# Substitutions in a minibinder against an Aeromonas lysozyme inhibitor

The target was the PliI/PliC-like inhibitor of I-type lysozyme from Aeromonas.

Target sequence: MMMKRWVFTLLLAMAGAMQAGELPRQLTLPTGLVITLEQGSGEPASIGSYALRLYSGSNPRFPLDDFIAGIIMPRNGSLVAARLVDLNDDKQPELIVVAQSAGSGGYLSADAFTVTPEGIESYSQVVDLPPDSDLVKALRAPQE

Starting minibinder sequence: QRRRRRTLDTEYDYETKQYELTYEEYDEDDDVIKYRRFYVPITPDEKISFNAKTGTVTISPVR

The two are predicted to dock like this:
């Protein structure tokens, strides 16, 4: 009796992909402004740059039609998060971008920005904090 | 000479369509105290500006 056929089971490996909401490539502010976020191309994961680009978002079907301004920032490590938090209690969120060092300690750095129709400006920065640090508290502290 | 001197050198690579940016910051003795190299994809409708007083690198539309 001949065997009818070999059964081949296709296993779809679930890659440990990054969660889409944790490091978004695009954020929309409550004002309708749109920010995109991109690491520099062809750079090592351990050191390089990232770019923020600001768009008016005036046409929500084409949110990237109206470029306003951008900023290029250094990174120490890879970007791991970007989120909106009101740091100065003015009811307008600041943009926080977080990088994690490639070193064994997993140290965090974060840049905070004010975002307006006129552009992107640095608000505060923290560097080399332990990975369990309260980054929001650190970003609120007085800057020298 | 207490002000911090900062420079940005830019070179465009037509094959990869990226700018290579070289950032240097010097102390009072003109020794390099910070060095960074970035590879930034930008389009022909964008330009890079540098504020040497702050070290800020910005992207703006070309009109």
């Amino acid at each position: 009796m001949m065997m009818k056929r070999w059964v081949f089971t296709l296993l779809l490996a679930m890659a440990g992909a990054m969660q889409a909401g944790e490091l978004p490539r695009q954020l929309t502010l409550p004002t309708g402004l749109v920010i995109t976020l991109e690491q520099g191309s062809g750079e090592p994961a351990s050191i390089g740059s990232y770019a923020l680009r600001l768009y008016s978002g005036s046409n929500p079907r084409f949110p990237l039609d109206d470029f306003i301004a951008g900023i290029i920032m250094p990174r120490n490590g890879s970007l791991v998060a970007a989120r909106l938090v009101d740091l100065n209690d003015d009811k307008q969120p600041e943009l926080i971008v977080v990088a994690q060092s490639a070193g064994s300690g997993g140290y965090l750095s974060a840049d905070a920005f004010t975002v307006t129709p006129e552009g992107i400006e640095s608000y505060s920065q923290v560097v080399d904090l332990p990975p369990d640090s309260d980054l929001v508290k650190a970003l609120r502290a007085p800057q020298e | 000479q207490r002000r911090r001197r900062r420079t940005l050198d830019t070179e465009y690579d037509y094959e990869t369509k990226q700018y290579e940016l070289t950032y240097e910051e010097y102390d009072e003795d003109d020794d390099v105290i910070k060095y960074r190299r970035f590879y930034v994809p930008i389009t022909p409708d964008e330009k890079i500006s540098f504020n040497a007083k702050t070290g800020t690198v910005t992207i703006s539309p070309v009109r």

All structures and changes in binding described here came from computation, and none was measured.

## V57F/S60W

V57F/S60W weakened predicted binding relative to the starting design. In binder strand 5, F57 kept valine's backbone hydrogen bonding and packing with target I72, while W60 gained packing against target A69. Other contacts formed with target P74 and R75, but binder Y39 lost its backbone pairing with target S41, suggesting that the bulkier side chains disturbed the fit.

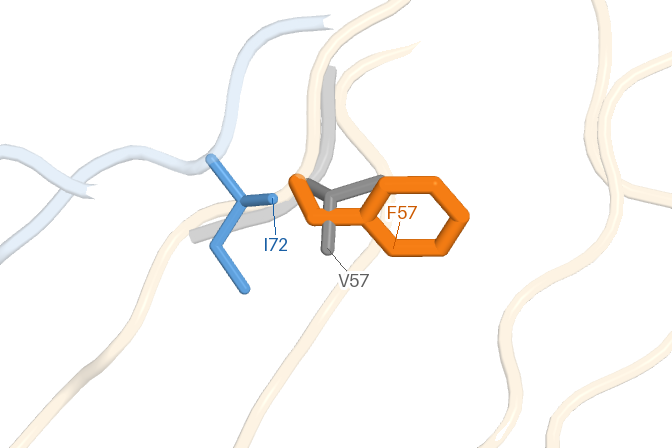
V57F beside target I72, with the old side chain in gray, the new one in orange and the target in blue. Dashes in these pictures mark polar contacts in a single prediction; only those that persist from model to model count as bonds in the text.

## L21E

L21E was expected to hurt binding. L21, in binder strand 2, had only grazed target I72, and glutamate made no lasting target contact. A charge was probably unwelcome so near this hydrophobic side chain.

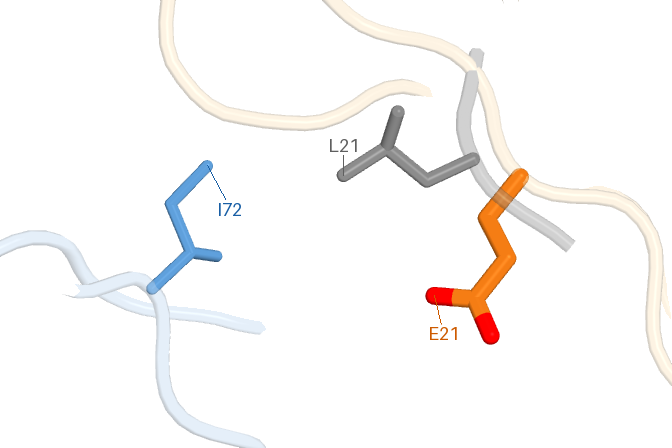
L21E near target I72.

## F38T/E46Y/V57S

The F38T/E46Y/V57S mutant was far less likely to bind, by the model, and could not be placed reliably on the target. The substitutions removed a strand 3 ring lying against target G48, S49, I72 and P74, a strand 4 salt bridge to target R53, and a nonpolar neighbor of target I72. Their separate costs were unresolved.

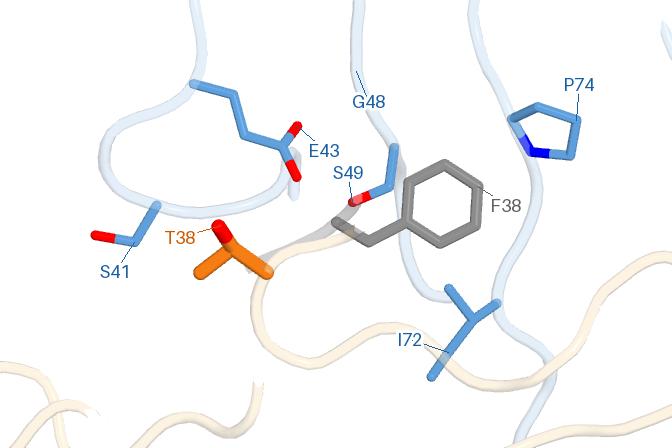
F38T laid onto the earlier design's pose, with target G48, S49, I72 and P74.

## F38Y/Y39L

Predicted binding was weaker with F38Y/Y39L. Binder Y38 still lay against target G48, S49 and P74 but no longer reached I72, perhaps because the added hydroxyl moved the ring. Binder L39 kept the backbone hydrogen bond to target E43 and lost the pairing with target S41. New contacts elsewhere, including a salt bridge from binder R3 to target D128, did not compensate.

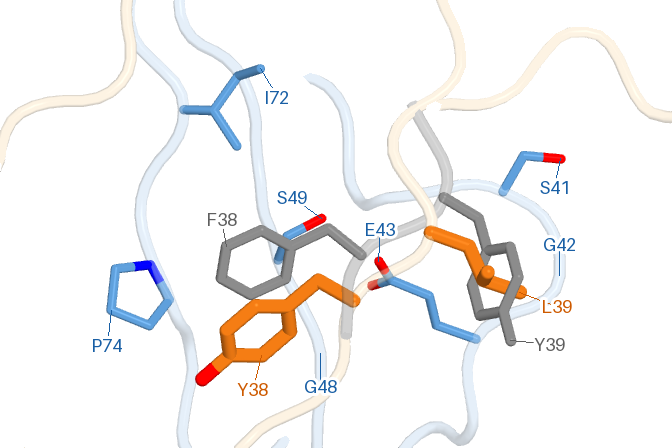
F38Y/Y39L with target S41, E43, G48, S49, I72 and P74.

## I42P

I42P made binding less likely, by the model. This binder loop position had made only marginal contact with target R53, but the losses spread further: binder Y39 and P41 gave up backbone hydrogen bonds with target S41 and R53, respectively, and binder E46 left target F67. A second consecutive proline may have constrained the loop unfavorably.

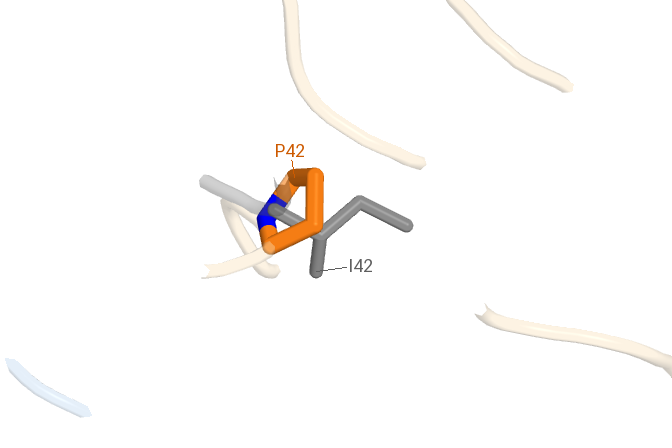
I42P, with the old binder laid onto the new pose and no target residue near enough to draw.

## R37Q/P41N/I42Q

R37Q/P41N/I42Q lowered predicted affinity. Binder positions 37 and 42 contributed little direct contact before or after. N41 lacked proline's backbone hydrogen bond to target R53, and binder Y39 again lost its pairing with target S41. The end of strand 3 may have needed the shape that proline imposed.

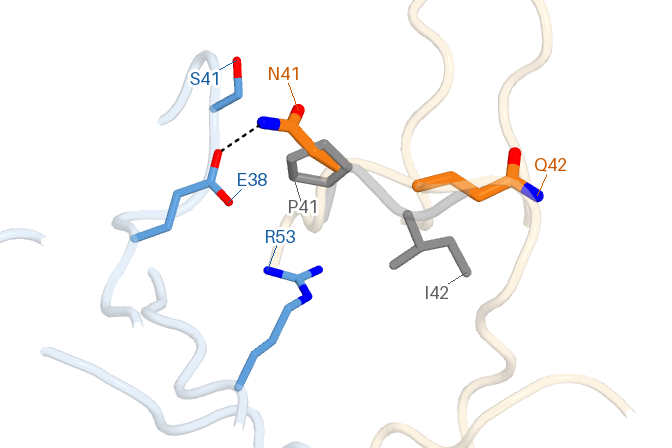
P41N/I42Q with target E38, S41 and R53.

## R36H

R36H was expected to help binding and was carried forward. In binder strand 3, arginine had rested against target I47, whereas histidine packed against target P74, which binder F38 also contacted. A compact, flat ring plausibly suited the proline surface better than a long, charged chain.

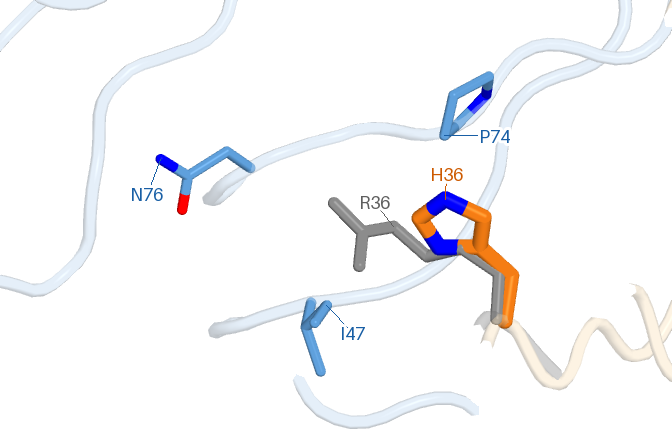
R36H with target I47, P74 and N76.

## Y39R/V57I

Y39R/V57I strengthened predicted binding over the R36H mutant, and both substitutions were kept. Binder R39 preserved tyrosine's backbone bonds with target S41 and E43 and its packing on E43, while binder I57 preserved valine's contacts with target I72. The unchanged contacts did not explain the gain. Fuller nonpolar packing by isoleucine and attraction between arginine and target E43 were both possible.

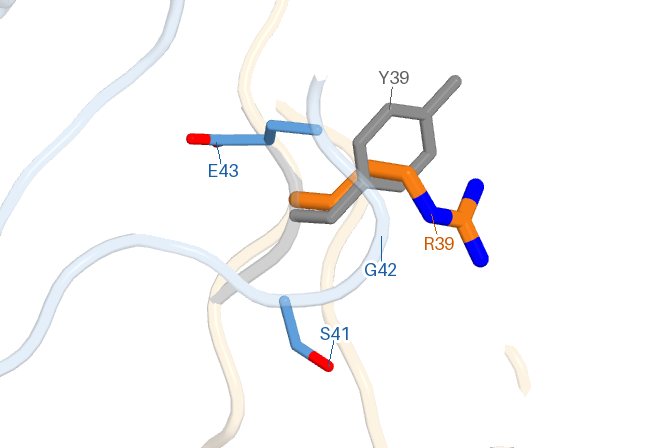
Y39R with target S41, G42 and E43.

## Q18I/R39Y/T56R

The Q18I/R39Y/T56R mutant was more likely to bind, by the model, and became the best design so far. In binder strand 5, T56 had packed against target I71; the longer, positive R56 formed a salt bridge with target E121 and a hydrogen bond to the backbone of target I120. In binder strand 2, I18 gave up glutamine's hydrogen bond to target S41, and the restored Y39 made the same contacts as arginine. R56 was a plausible source of the gain but was not tested alone.

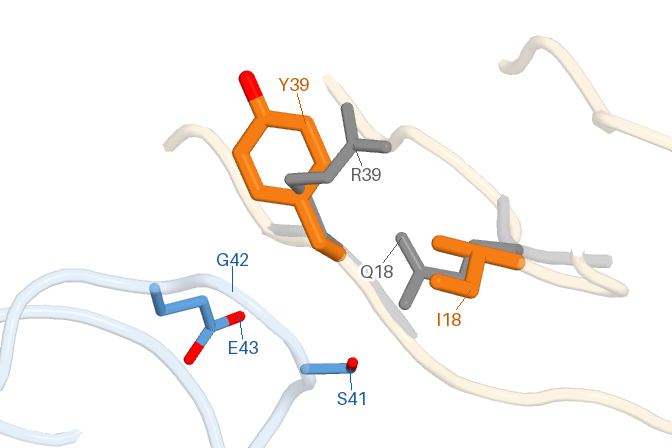
R39Y/Q18I with target S41, G42 and E43.

## Y39F

Y39F left predicted binding essentially unchanged and was not adopted. Phenylalanine reproduced the backbone bonds with target S41 and E43 and the packing against E43, so the tyrosine hydroxyl appeared dispensable.

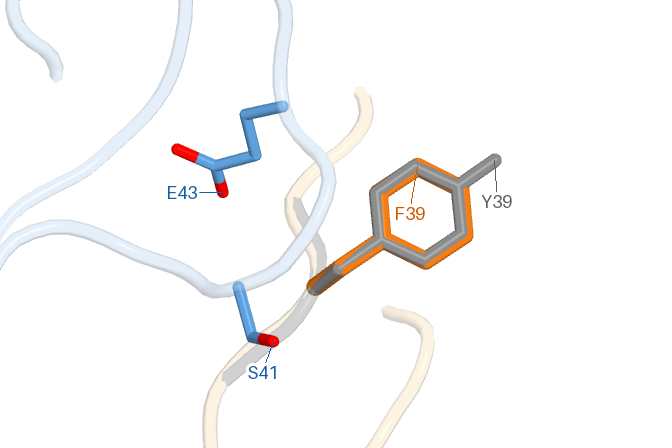
Y39F with target S41 and E43.

## P41F/I48M/S60Q

Predicted binding fell sharply with P41F/I48M/S60Q. Binder F41 lost proline's packing on target S41 and backbone bond to target R53. In binder strand 4, M48 only brushed target I72, where isoleucine had packed, and binder Q60 remained peripheral. Binder H36 and F38 both left target P74, and F38 also left I72, suggesting that the central nonpolar cluster had loosened.

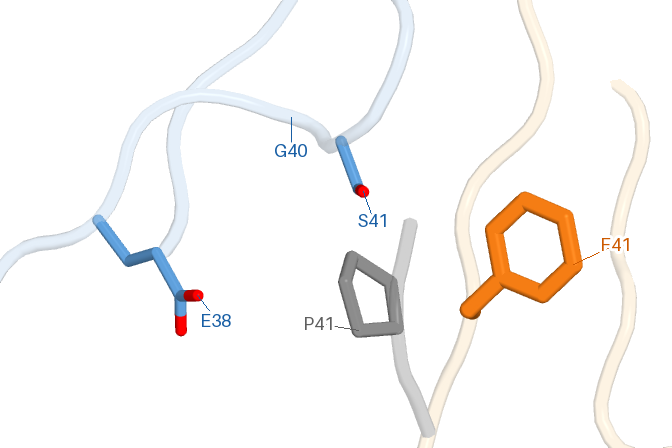
P41F with target E38, G40 and S41.

## P41Y/S60I

P41Y/S60I was expected to hurt binding severely. The binder adopted a different pose, in which neither new residue held a contact with the target. Binder S60 had contributed little, so replacing the compact P41 beside target S41 and R53 was the likelier cause, although this was not isolated.

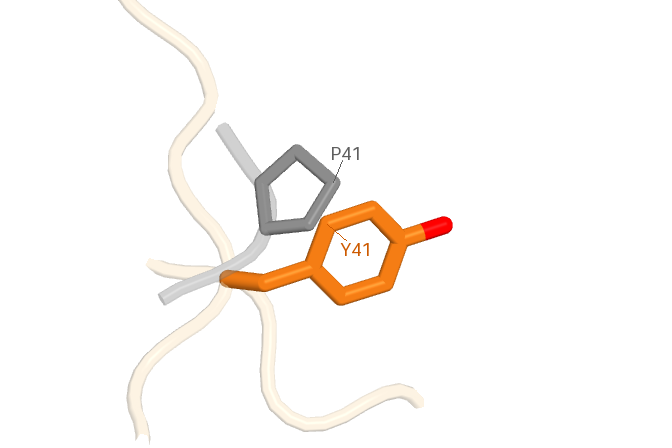
P41Y, with the old binder laid onto the new pose and no target residue within drawing range.

## I18Q/F38M/R56S

With I18Q/F38M/R56S, binding was much less likely, by the model, and no reliable pose emerged. Binder Q18 had been tolerated in earlier designs, which pointed to the other substitutions. Flexible methionine may have been a poor replacement for the F38 ring against target I72 and P74, and serine lacked the length and charge to bridge to target E121.

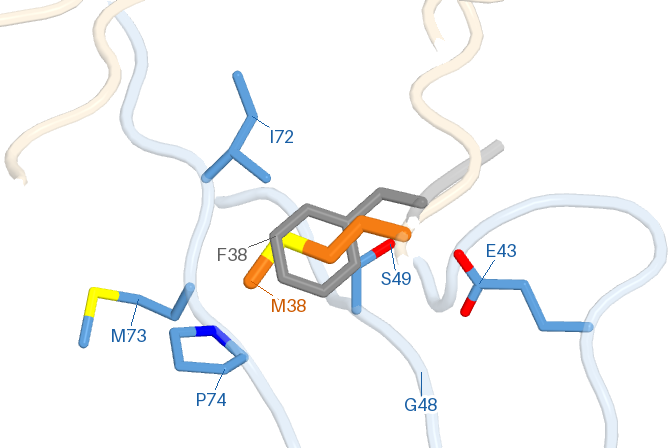
F38M with target G48, S49, I72 and P74.

## Y39T/S60M/P61I

Y39T/S60M/P61I gave weaker predicted binding than the best design so far. Binder T39 kept the backbone bonds and added a hydrogen bond to the backbone of target S41, but lost the packing against target E43. Binder I61 packed on target F67 as proline had, and M60 stayed marginal. Despite new packing by binder P41 and I59, binder H36 and E46 lost their hold on target P74 and F67, respectively.

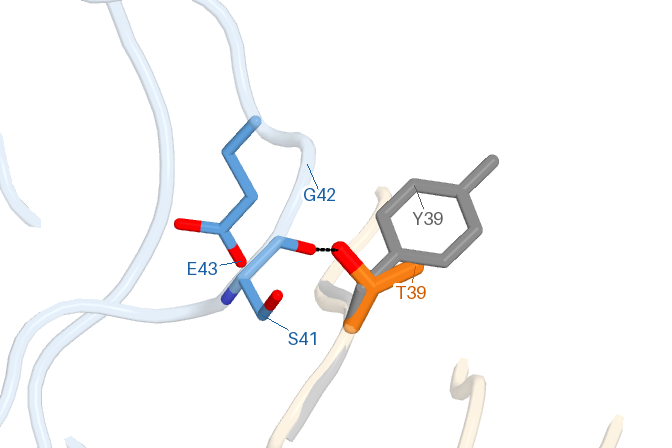
Y39T with target S41, G42 and E43.

## L21Q/I57T

L21Q/I57T weakened predicted binding greatly. Binder T57 retained its backbone pairing and packing with target I72, but binder Q21 made no lasting contact, binder I48 left I72, and binder H36 left target P74. Both substitutions put polar groups near target I72, consistent with a need for nonpolar surroundings there.

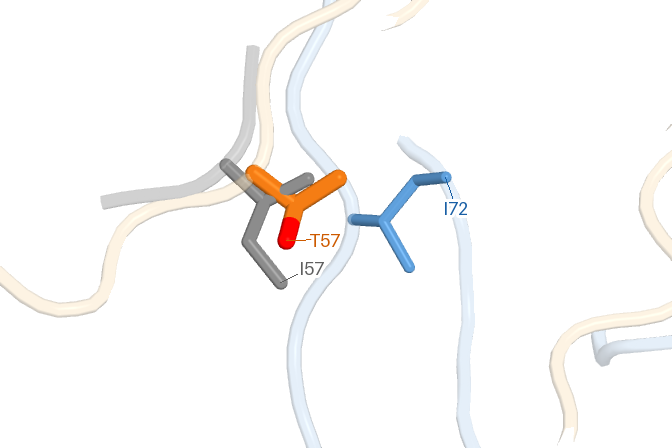
I57T beside target I72.

## F38L/I59P

The model made F38L/I59P far less likely to bind. The pose changed, and neither new residue stayed in contact with the target. Binder I59 had packed against target F67, G70 and I72 and paired with the G70 backbone. Proline lacks the amide hydrogen used in strand pairing, and leucine lacks the flat face of F38, so either could have been responsible.

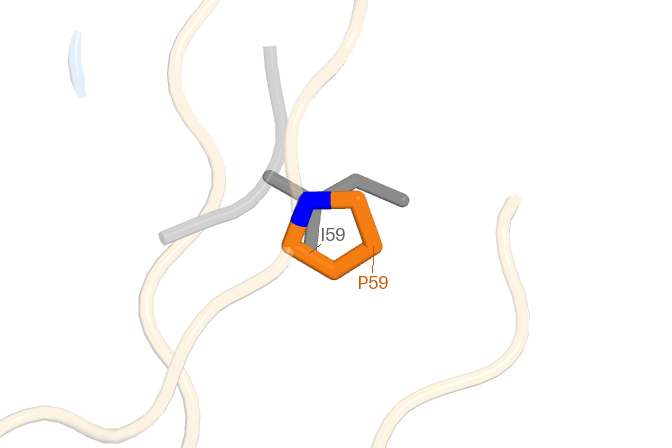
I59P, with the old binder laid onto the new pose and no target residue close enough to show.

## L21F/F38G/P41Q

Predicted binding was much weaker with L21F/F38G/P41Q, and the pose shifted. Binder F21 packed against target S49 and I72, part of the surface vacated by F38G, but evidently could not replace the missing ring. Binder Q41 kept the backbone bond to target R53 without proline's packing on target S41, and binder I48 lost contact with target I72.

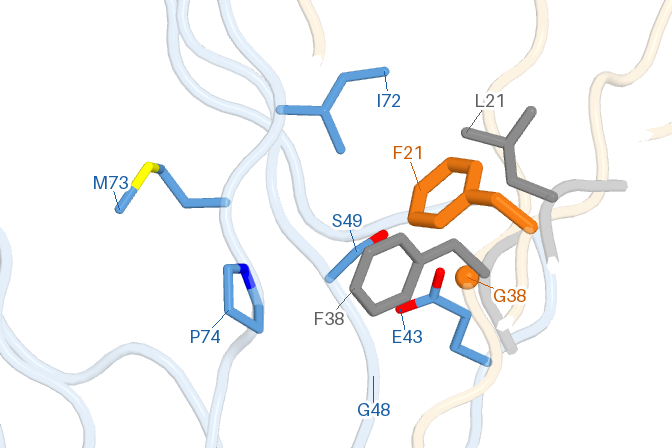
F38G/L21F with target G48, S49, I72 and P74.

## The best design

The best design overall was the one produced by Q18I/R39Y/T56R. It differed from the start by Q18I/R36H/T56R/V57I, had far stronger predicted binding, and formed a confidently modelled interface.

Final sequence: QRRRRRTLDTEYDYETKIYELTYEEYDEDDDVIKYHRFYVPITPDEKISFNAKTGRITISPVR

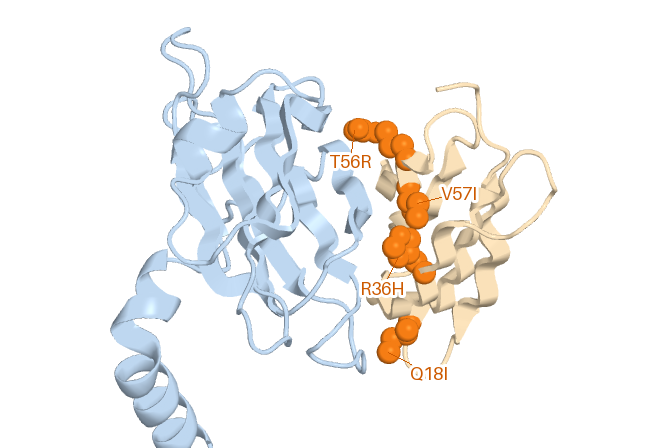
The final complex, with the target in pale blue, the binder in pale orange and side chains that differ from the start as orange spheres.

## What the predictions favored

The predictions favored a binder that paired backbones with the target at two places: binder I57 and I59 with target I72 and G70, and binder Y39 with target S41. Around target I72 they favored nonpolar side chains, supplied by binder F38, V40, I48, I57 and I59, with L21 nearby. Every mutant that replaced F38 was predicted to bind less well, although each carried other substitutions.

At the edges, the predictions favored histidine at binder position 36 against target P74, the only gain traced to a single substitution. The best design also had arginine at 56 reaching target E121, glutamate at 46 pairing with target R53, and prolines at 41 and 61 against target S41 and F67. Binder position 39 accepted tyrosine, phenylalanine or arginine, all large enough to pack on target E43.

The changes to avoid, by the model, were polar or charged residues at binder positions 21 and 57, replacement of F38 or P41, and proline at 42 or, probably, 59. No mutant with a larger residue at 60 improved predicted binding, and new peripheral contacts did not make up for disturbing the strand pairing or the packing around target I72 and P74.